# Designing a minibinder for an SRPBCC family protein

The target is an SRPBCC family protein from Bacteroidota. The site combines a largely nonpolar helix with neighboring loops and strands that carry prolines, methionines, lysines and a tyrosine.

Target sequence: MNNVNLRTEKGVTIITSEVEINASREKVWKVLSLIGEIEKFHPLVKKSEAISHIKSGLGAKRHCELLPMGQMEEEVVEWREGKSFVLEVVGGKMLPPYRFMKGRIDLVELDEKTKVTFLFSYQLKYGILGRMMNALVIRPQFKKAPPKYVNGLKEYVETLNN

The starting design is a helical minibinder of 89 residues: MEELIRRVRRIARRVIRRFGLSPDQERRILRLVREFVRGLRAADDAGLLDDDDLLANVKEVLFHLFRNTVDPNGDEAELEELRDFIESQ

In silico complex, binder last:
Amino acid sequence: MNNVNLRTEKGVTIITSEVEINASREKVWKVLSLIGEIEKFHPLVKKSEAISHIKSGLGAKRHCELLPMGQMEEEVVEWREGKSFVLEVVGGKMLPPYRFMKGRIDLVELDEKTKVTFLFSYQLKYGILGRMMNALVIRPQFKKAPPKYVNGLKEYVETLNN
Amino acid sequence: MEELIRRVRRIARRVIRRFGLSPDQERRILRLVREFVRGLRAADDAGLLDDDDLLANVKEVLFHLFRNTVDPNGDEAELEELRDFIESQ
């Protein structure tokens, strides 16, 4: 199911997608925890790599080249081993003028399956002008990414089972 | 406010010509301009536009409003050209 939950309140937009993956939480986490390897499953990431000495955990950083365009650098700002993490965008190119952009992943194990929730949240600069830009072009564009993230992850992890 | 709206419309027309936009691309740009102008008027009427750098911020917003329509293939050089062109207007 490719449902997207989306809301905007006081200039902050939150986009949430969920998927159930037929794999243990440990197996799903093993894929997610090497943050520089997101290109293996995210169809909108052309290339990714870790750019910190650590590859996982608090303070790990990655660089992503995006489709159709753009570059994003992200840092892990929260990490709960096997359960959740948060990445915050700390740099990039051709991104909208943001105050912040964050992605949160949560894993919950349910009867030999794993429910993965991806929450993407952001706020743009320029006050009401930014909110107009968000409504007209940014939010419609950004809402496409979270479902692709969780569905790509599901497909990749379940292929590893075979 | 009317002078700003006139500038916004002029920028859009010049982008359409400069980048040789197709009729479909032109329609998309003009729709975005119509909605943006409506928003500008509403924000002005509500007293919400009290920004010292209003023109500069509007130009930055226009770049982001137009970029995916002008450069659907993601050519970074074309995007920088678009940004520079809008800024110069």
């Amino acid at each position: 199911m490719n449902n997207v939950n989306l809301r905007t309140e006081k200039g902050v937009t939150i986009i949430t997608s969920e998927v159930e993956i037929n794999a243990s939480r440990e197996k799903v986490w093993k894929v997610l925890s090497l943050i520089g390897e997101i290109e293996k499953f995210h169809p909108l990431v052309k290339k990714s790599e870790a750019i910190s000495h650590i590859k996982s955990g608090l303070g790990a950083k990655r660089h992503c080249e995006l489709l159709p365009m753009g570059q994003m650098e992200e840092e892990v700002v929260e990490w709960r081993e096997g359960k959740s993490f948060v990445l915050e965008v700390v740099g990039g190119k051709m991104l909208p003028p943001y105050r912040f952009m964050k992605g949160r992943i949560d894993l919950v194990e349910l009867d030999e399956k794993t429910k993965v929730t991806f929450l993407f949240s952001y706020q743009l600069k320029y006050g009401i002008l930014g909110r107009m830009m968000n409504a007209l072009v940014i939010r419609p564009q950004f809402k496409k990414a979270p479902p692709k993230y969780v569905n790509g992850l599901k497909e990749y992890v379940e292929t590893l089972n075979n | 406010m009317e002078e700003l709206i006139r500038r916004v419309r002029r920028i859009a027309r010049r982008v359409i010509r400069r980048f040789g936009l197709s009729p479909d691309q032109e329609r998309r740009i003009l729709r975005l301009v119509r909605e943006f102008v409506r928003g500008l008027r509403a924000a002005d009427d509500a007293g919400l536009l009290d920004d010292d750098d209003l023109l500069a911020n509007v130009k930055e917003v226009l770049f982001h409003l137009f970029r995916n329509t002008v450069d659907p293939n993601g050519d970074e050089a074309e995007l920088e050209e678009l940004r520079d062109f809008i800024e110069s207007q």

Every structure described here, and every gain, loss or unchanged result, is a computational estimate rather than a measurement.

## Trial 1: Val58Asn/Arg67Phe

Q: In binder helix 3, Val58 rests against target Leu129, while Arg67 lies along target Met94 and hydrogen-bonds to its backbone. How would Val58Asn/Arg67Phe change engagement with the target?

A: It greatly weakens predicted engagement. Asn58 makes no lasting contact, and Phe67 meets target Met69 instead of Met94. Binder Leu54 picks up target Leu129, but this probably cannot replace the valine's packing and the arginine's hydrogen bond.

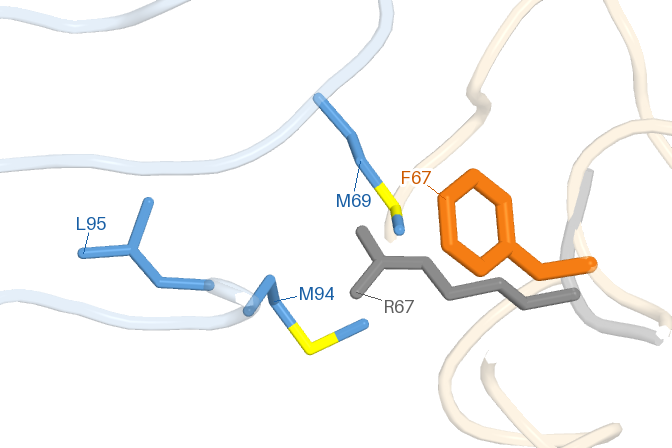
Arg67Phe near target Met69, Met94 and Leu95, with the old side chain gray, the new one orange and target residues blue. The close-ups each come from a single predicted structure, whose polar contacts are dashed; some don't hold up in repeat predictions, and the text doesn't count them.

## Trial 2: Gly39Val/His64Pro

Q: Gly39, in binder helix 2, grazes target Met132, and His64, in helix 3, sits against target Pro97 and Met133. Does Gly39Val/His64Pro weaken binding?

A: Yes, the predicted loss is large. The variant cannot be placed reliably, so its contacts are unknown. Proline lacks a backbone hydrogen-bond donor and may disrupt helix 3, while valine may crowd position 39.

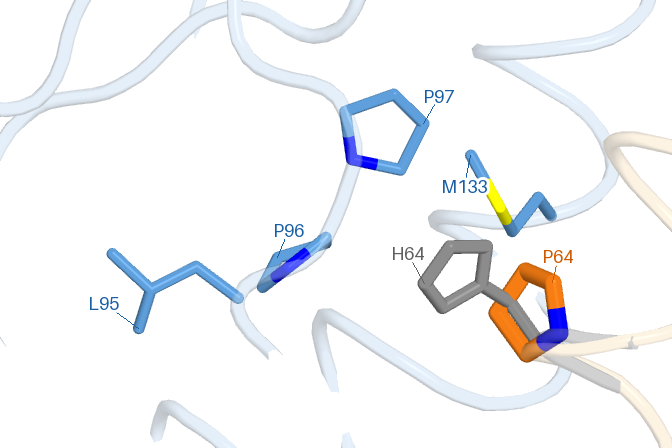
His64Pro, with the variant laid onto the earlier pose, near target Leu95, Pro96, Pro97 and Met133.

## Trial 3: Phe36Tyr/Glu60Asp

Q: Phe36, in binder helix 2, contacts target Leu129 and Met132, and Glu60, in helix 3, leans on target Tyr126. What is the predicted binding consequence of Phe36Tyr/Glu60Asp?

A: Decline, and a steep one. Tyr36 keeps target Met132 and trades Leu129 for Leu136, while Asp60 adds a hydrogen bond to target Tyr126. These contacts do not readily explain the loss, though a hydroxyl among nonpolar side chains may be costly.

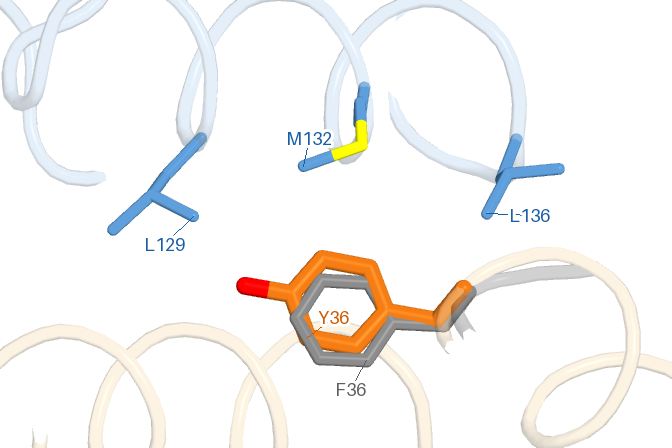
Phe36Tyr beside target Leu129, Met132 and Leu136.

## Trial 4: Leu49Asn/Glu60Lys

Q: Leu49, in a binder loop, brushes target Ile128 and Leu129, and binder Glu60 rests on target Tyr126. How would Leu49Asn/Glu60Lys change engagement?

A: Computed engagement becomes much weaker, and no trustworthy pose emerges. Asparagine removes nonpolar surface, and the new lysine may be repelled by the lysines around the site.

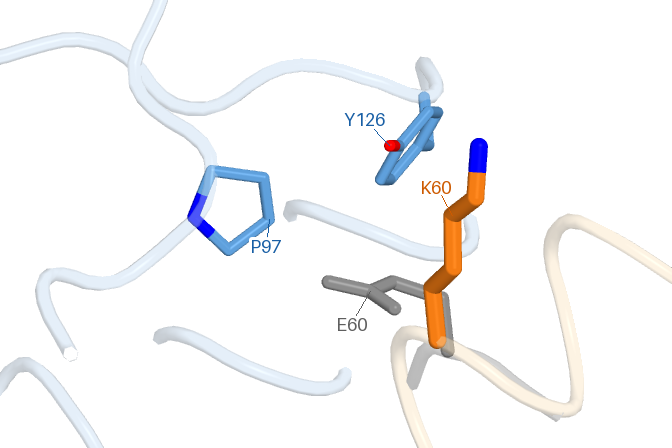
Glu60Lys with target Pro97 and Tyr126.

## Trial 5: Phe36Leu/Arg67Asp

Q: Binder Phe36 covers target Leu129 and Met132, and binder Arg67 hydrogen-bonds to the backbone of target Met94. Does Phe36Leu/Arg67Asp weaken binding?

A: Yes, predicted binding falls sharply, and the binder's placement is uncertain. Leucine offers less packing surface, and aspartate cannot donate a hydrogen bond as arginine does, so either edit could be responsible. The starting design remains the best design so far.

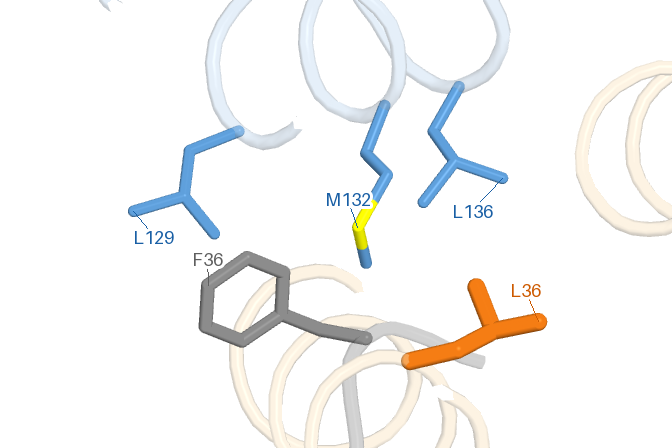
Phe36Leu near target Leu129, Met132 and Leu136.

## Trial 6: Asn57Asp/Val61Tyr

Q: In binder helix 3, Asn57 touches target Tyr126, and Val61 meets target Leu129 and Met133. Which word describes the predicted consequence of Asn57Asp/Val61Tyr?

A: Improvement. Both edits are carried forward. The binder shifts, and Asp57 forms a salt bridge with target Lys125 and a hydrogen bond with Tyr126. Tyr61 hydrogen-bonds to the target backbone at Pro97 and Lys125, nestling among Pro97, Leu124, Tyr126, Leu129 and Met133.

Tyrosine seems suited to a nonpolar hollow edged by backbone polar groups, and aspartate complements the lysine's charge. Together they apparently outweigh contacts lost in the shift, including those of binder Leu32 and Glu35, although their separate contributions are unknown.

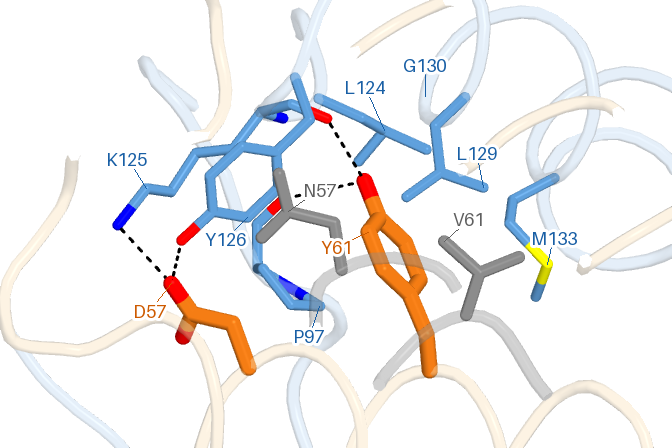
Asn57Asp/Val61Tyr among target Pro97, Leu124, Lys125, Tyr126, Leu129 and Met133.

## Trial 7: His64Phe/Leu79Ala

Q: Binder His64 now hydrogen-bonds to the backbone of target Met94 and contacts Pro96 and Ile138. Leu79, in binder helix 4, lies against target Pro68 and Met69. How would His64Phe/Leu79Ala change engagement?

A: It leaves predicted engagement about the same, and the edits are not kept. Phe64 loses the hydrogen bond but presses against target Met94, Leu95, Pro96 and Ile138, while Ala79 scarcely reaches target Met69. The ring's added packing may offset the losses.

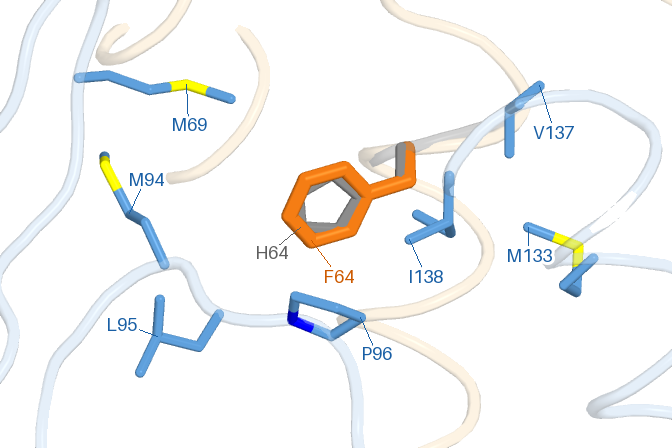
His64Phe with target Met94, Leu95, Pro96 and Ile138.

## Trial 8: Phe36Met/Tyr61Pro

Q: Binder Phe36 now rests on target Leu129 and Met133, and binder Tyr61 bonds to the target backbone at Pro97 and Lys125. Does Phe36Met/Tyr61Pro weaken binding?

A: Yes, modelled binding is far poorer, with no dependable pose. Proline cannot supply the tyrosine's ring or hydroxyl and probably distorts helix 3. Losing the ring at position 36 may add to the damage.

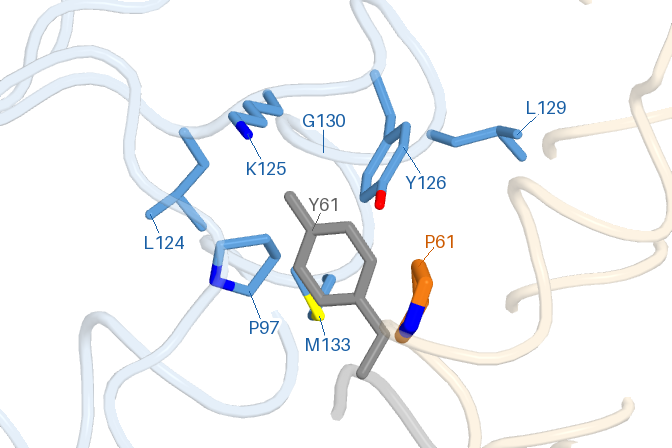
Tyr61Pro near target Pro97, Leu124, Lys125, Tyr126 and Met133.

## Trial 9: Leu40Tyr/Tyr61Trp

Q: Leu40, in binder helix 2, only skims target Leu129, whereas binder Tyr61 both packs and hydrogen-bonds beside target Pro97. What is the predicted effect of Leu40Tyr/Tyr61Trp?

A: Decline. Tyr40 remains marginal. Trp61 packs broadly, reaching target Pro96, Gly130 and Ile138, but the backbone hydrogen bonds disappear, and binder Asp57 no longer lies against target Lys125. This suggests that aromatic bulk cannot substitute for a well-placed hydroxyl.

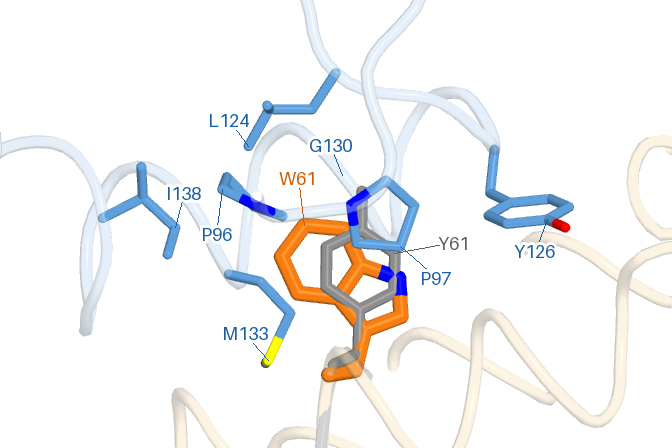
Tyr61Trp among target Pro96, Pro97, Leu124, Gly130, Met133 and Ile138.

## Trial 10: Leu48Phe/Arg83Leu

Q: Leu48, in a binder loop, lightly touches target Tyr126 and Gly127, and Arg83, in helix 4, lies along target Met94. How would Leu48Phe/Arg83Leu change engagement?

A: It is predicted to weaken engagement greatly. The pose is too uncertain for contacts to explain why, though the larger ring may fit poorly in the binder's loop.

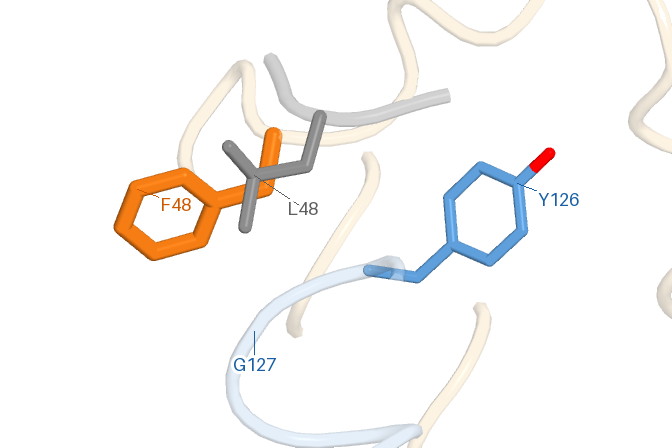
Leu48Phe, with the variant laid onto the earlier pose, beside target Tyr126 and Gly127.

## Trial 11: Gly39Ala/Arg83Tyr

Q: Binder Gly39 is just within reach of target Ile128, Leu129 and Met132, and binder Arg83 contacts target Met94. Does Gly39Ala/Arg83Tyr weaken binding?

A: No, it strengthens predicted binding, and both edits join the best design so far. Ala39 fits against target Leu129 and Met132, and Tyr83 spans target Lys93 and Met94. Binder Leu32 gains target Leu136, and binder Leu48 gains target Tyr126 as Tyr61 gives it up.

Alanine's methyl plausibly fills a small gap and steadies the helix, while tyrosine offers a flat face to long target side chains.

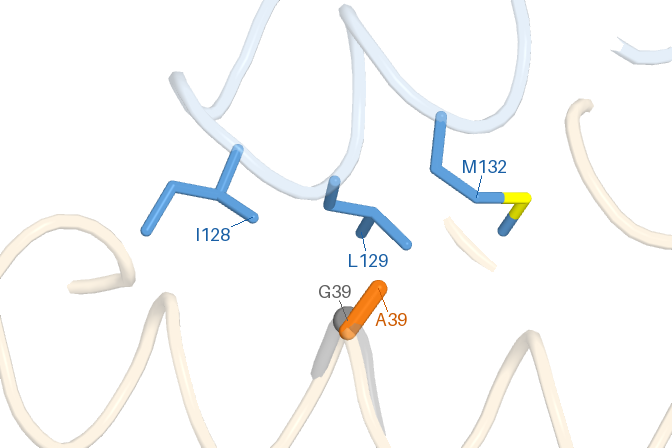
Gly39Ala facing target Ile128, Leu129 and Met132.

## Trial 12: Glu60Trp/Asn68Lys

Q: In binder helix 3, Glu60 now contacts target Pro97, and Asn68 grazes target Gln141. What verdict sums up the predicted effect of Glu60Trp/Asn68Lys?

A: Decline, by a wide margin. Trp60 packs along the target loop from Met94 to Pro97 and hydrogen-bonds to its backbone, while Lys68 finds no stable partner. Binder Leu32, Ala42 and Asp57 lose their packing against target Leu136, Ile128 and Lys125, respectively. The large ring may gain local contacts at the expense of the overall fit.

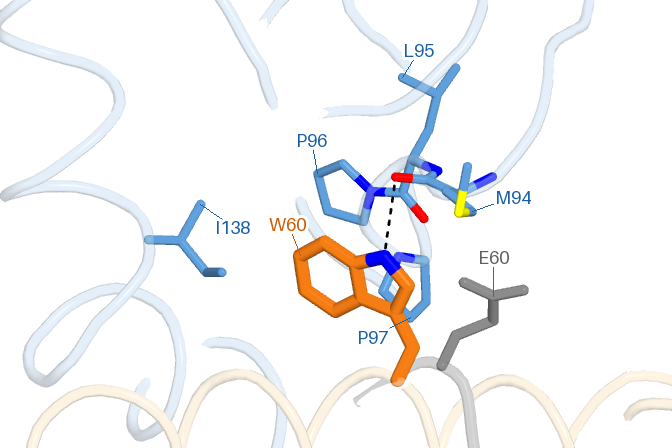
Glu60Trp beside target Met94, Leu95, Pro96, Pro97 and Ile138.

## Trial 13: Gly74Ala/Tyr83Lys

Q: Gly74, in a binder loop, brushes target Pro68, and binder Tyr83 covers target Lys93 and Met94. How would Gly74Ala/Tyr83Lys change engagement?

A: Computed engagement is essentially unchanged, and neither edit is kept. Ala74 has no persistent contact, and Lys83 retains only target Met94. The ring at position 83 thus seems dispensable, which hints, without proving it, that Ala39 matters more in trial 11.

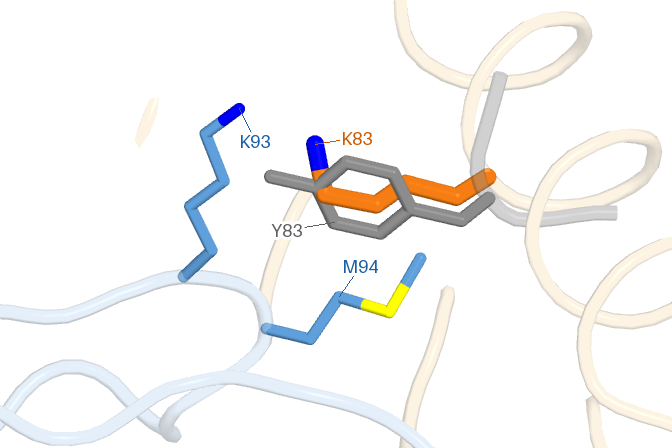
Tyr83Lys next to target Lys93 and Met94.

## Trial 14: Leu32Tyr/Phe63Tyr

Q: Leu32, in binder helix 2, meets target Leu136, while Phe63, in helix 3, hardly reaches target Met94. Does Leu32Tyr/Phe63Tyr weaken binding?

A: Yes, binding is expected to be much weaker. Neither tyrosine holds a target contact. Packing is also lost between binder Phe36 and target Met132, and between binder Asp57 and target Lys125. The added bulk and polarity may disturb how the binder's own helices fit together.

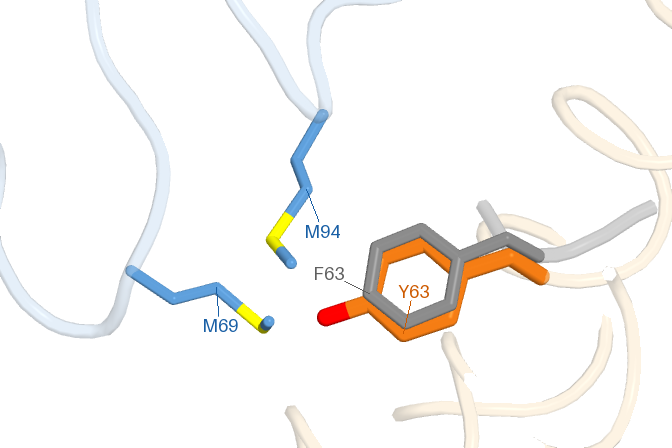
Phe63Tyr near target Met69 and Met94.

## Trial 15: Leu32Arg/Asp57Pro

Q: Binder Leu32 rests on target Leu136, and binder Asp57 pairs with target Lys125 and hydrogen-bonds to Tyr126. What is the predicted consequence of Leu32Arg/Asp57Pro?

A: Decline, and a large one. Arg32 hydrogen-bonds to the backbone of target Leu136, but Pro57 merely touches target Tyr126. Losing the aspartate's salt bridge and hydrogen bond probably contributes, and proline may also strain helix 3.

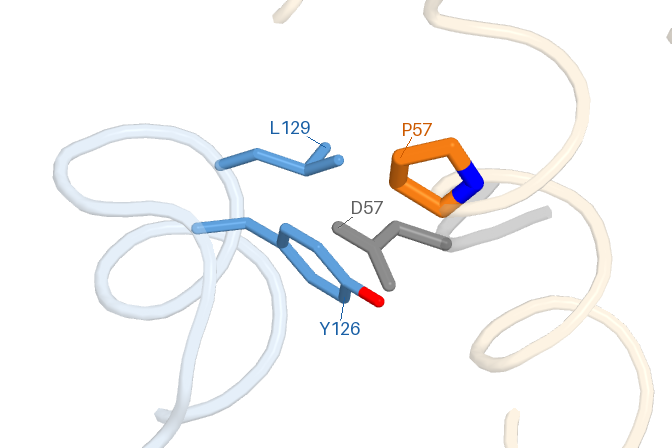
Asp57Pro, with the old binder laid onto the new pose, near target Tyr126 and Leu129.

## What the predictions favor

The best design overall comes from trial 11 and carries Gly39Ala/Asn57Asp/Val61Tyr/Arg83Tyr. It is predicted to be far better than the starting design, and its interface is modelled with confidence.

Final sequence: MEELIRRVRRIARRVIRRFGLSPDQERRILRLVREFVRALRAADDAGLLDDDDLLADVKEYLFHLFRNTVDPNGDEAELEELYDFIESQ

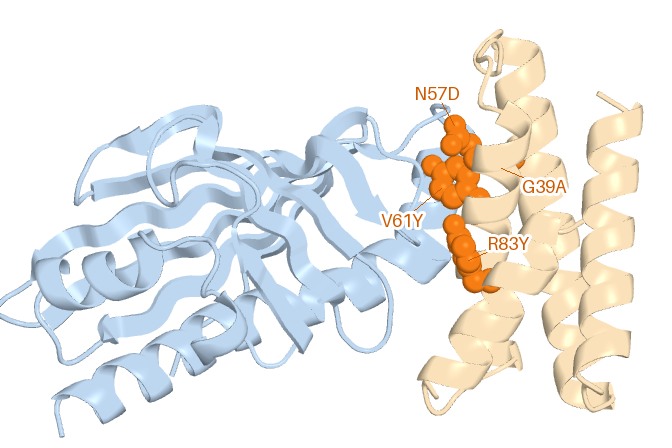
The final complex, with the target pale blue, the binder pale orange and the side chains that differ from the start as orange spheres.

On binder helix 3, the predictions favor aspartate at 57 to pair with target Lys125 and Tyr126, and tyrosine at 61 to combine nonpolar packing with hydrogen bonds to the target backbone. On helix 2, they favor a nonpolar face of Leu32, Phe36 and a small Ala39 against target Leu129, Met132, Met133 and Leu136.

The binder positions facing target Met94 and Met69 appear more tolerant: histidine or phenylalanine at 64, leucine or alanine at 79, and tyrosine or lysine at 83 give similar predictions in the combinations tried.

Because the edits come in pairs, each preference remains an inference. With that caution, the predictions disfavor proline in helix 3, polar groups at 32 and 36, replacing Glu60, and extra bulk that adds local contacts while loosening the fit of binder Asp57 against target Lys125.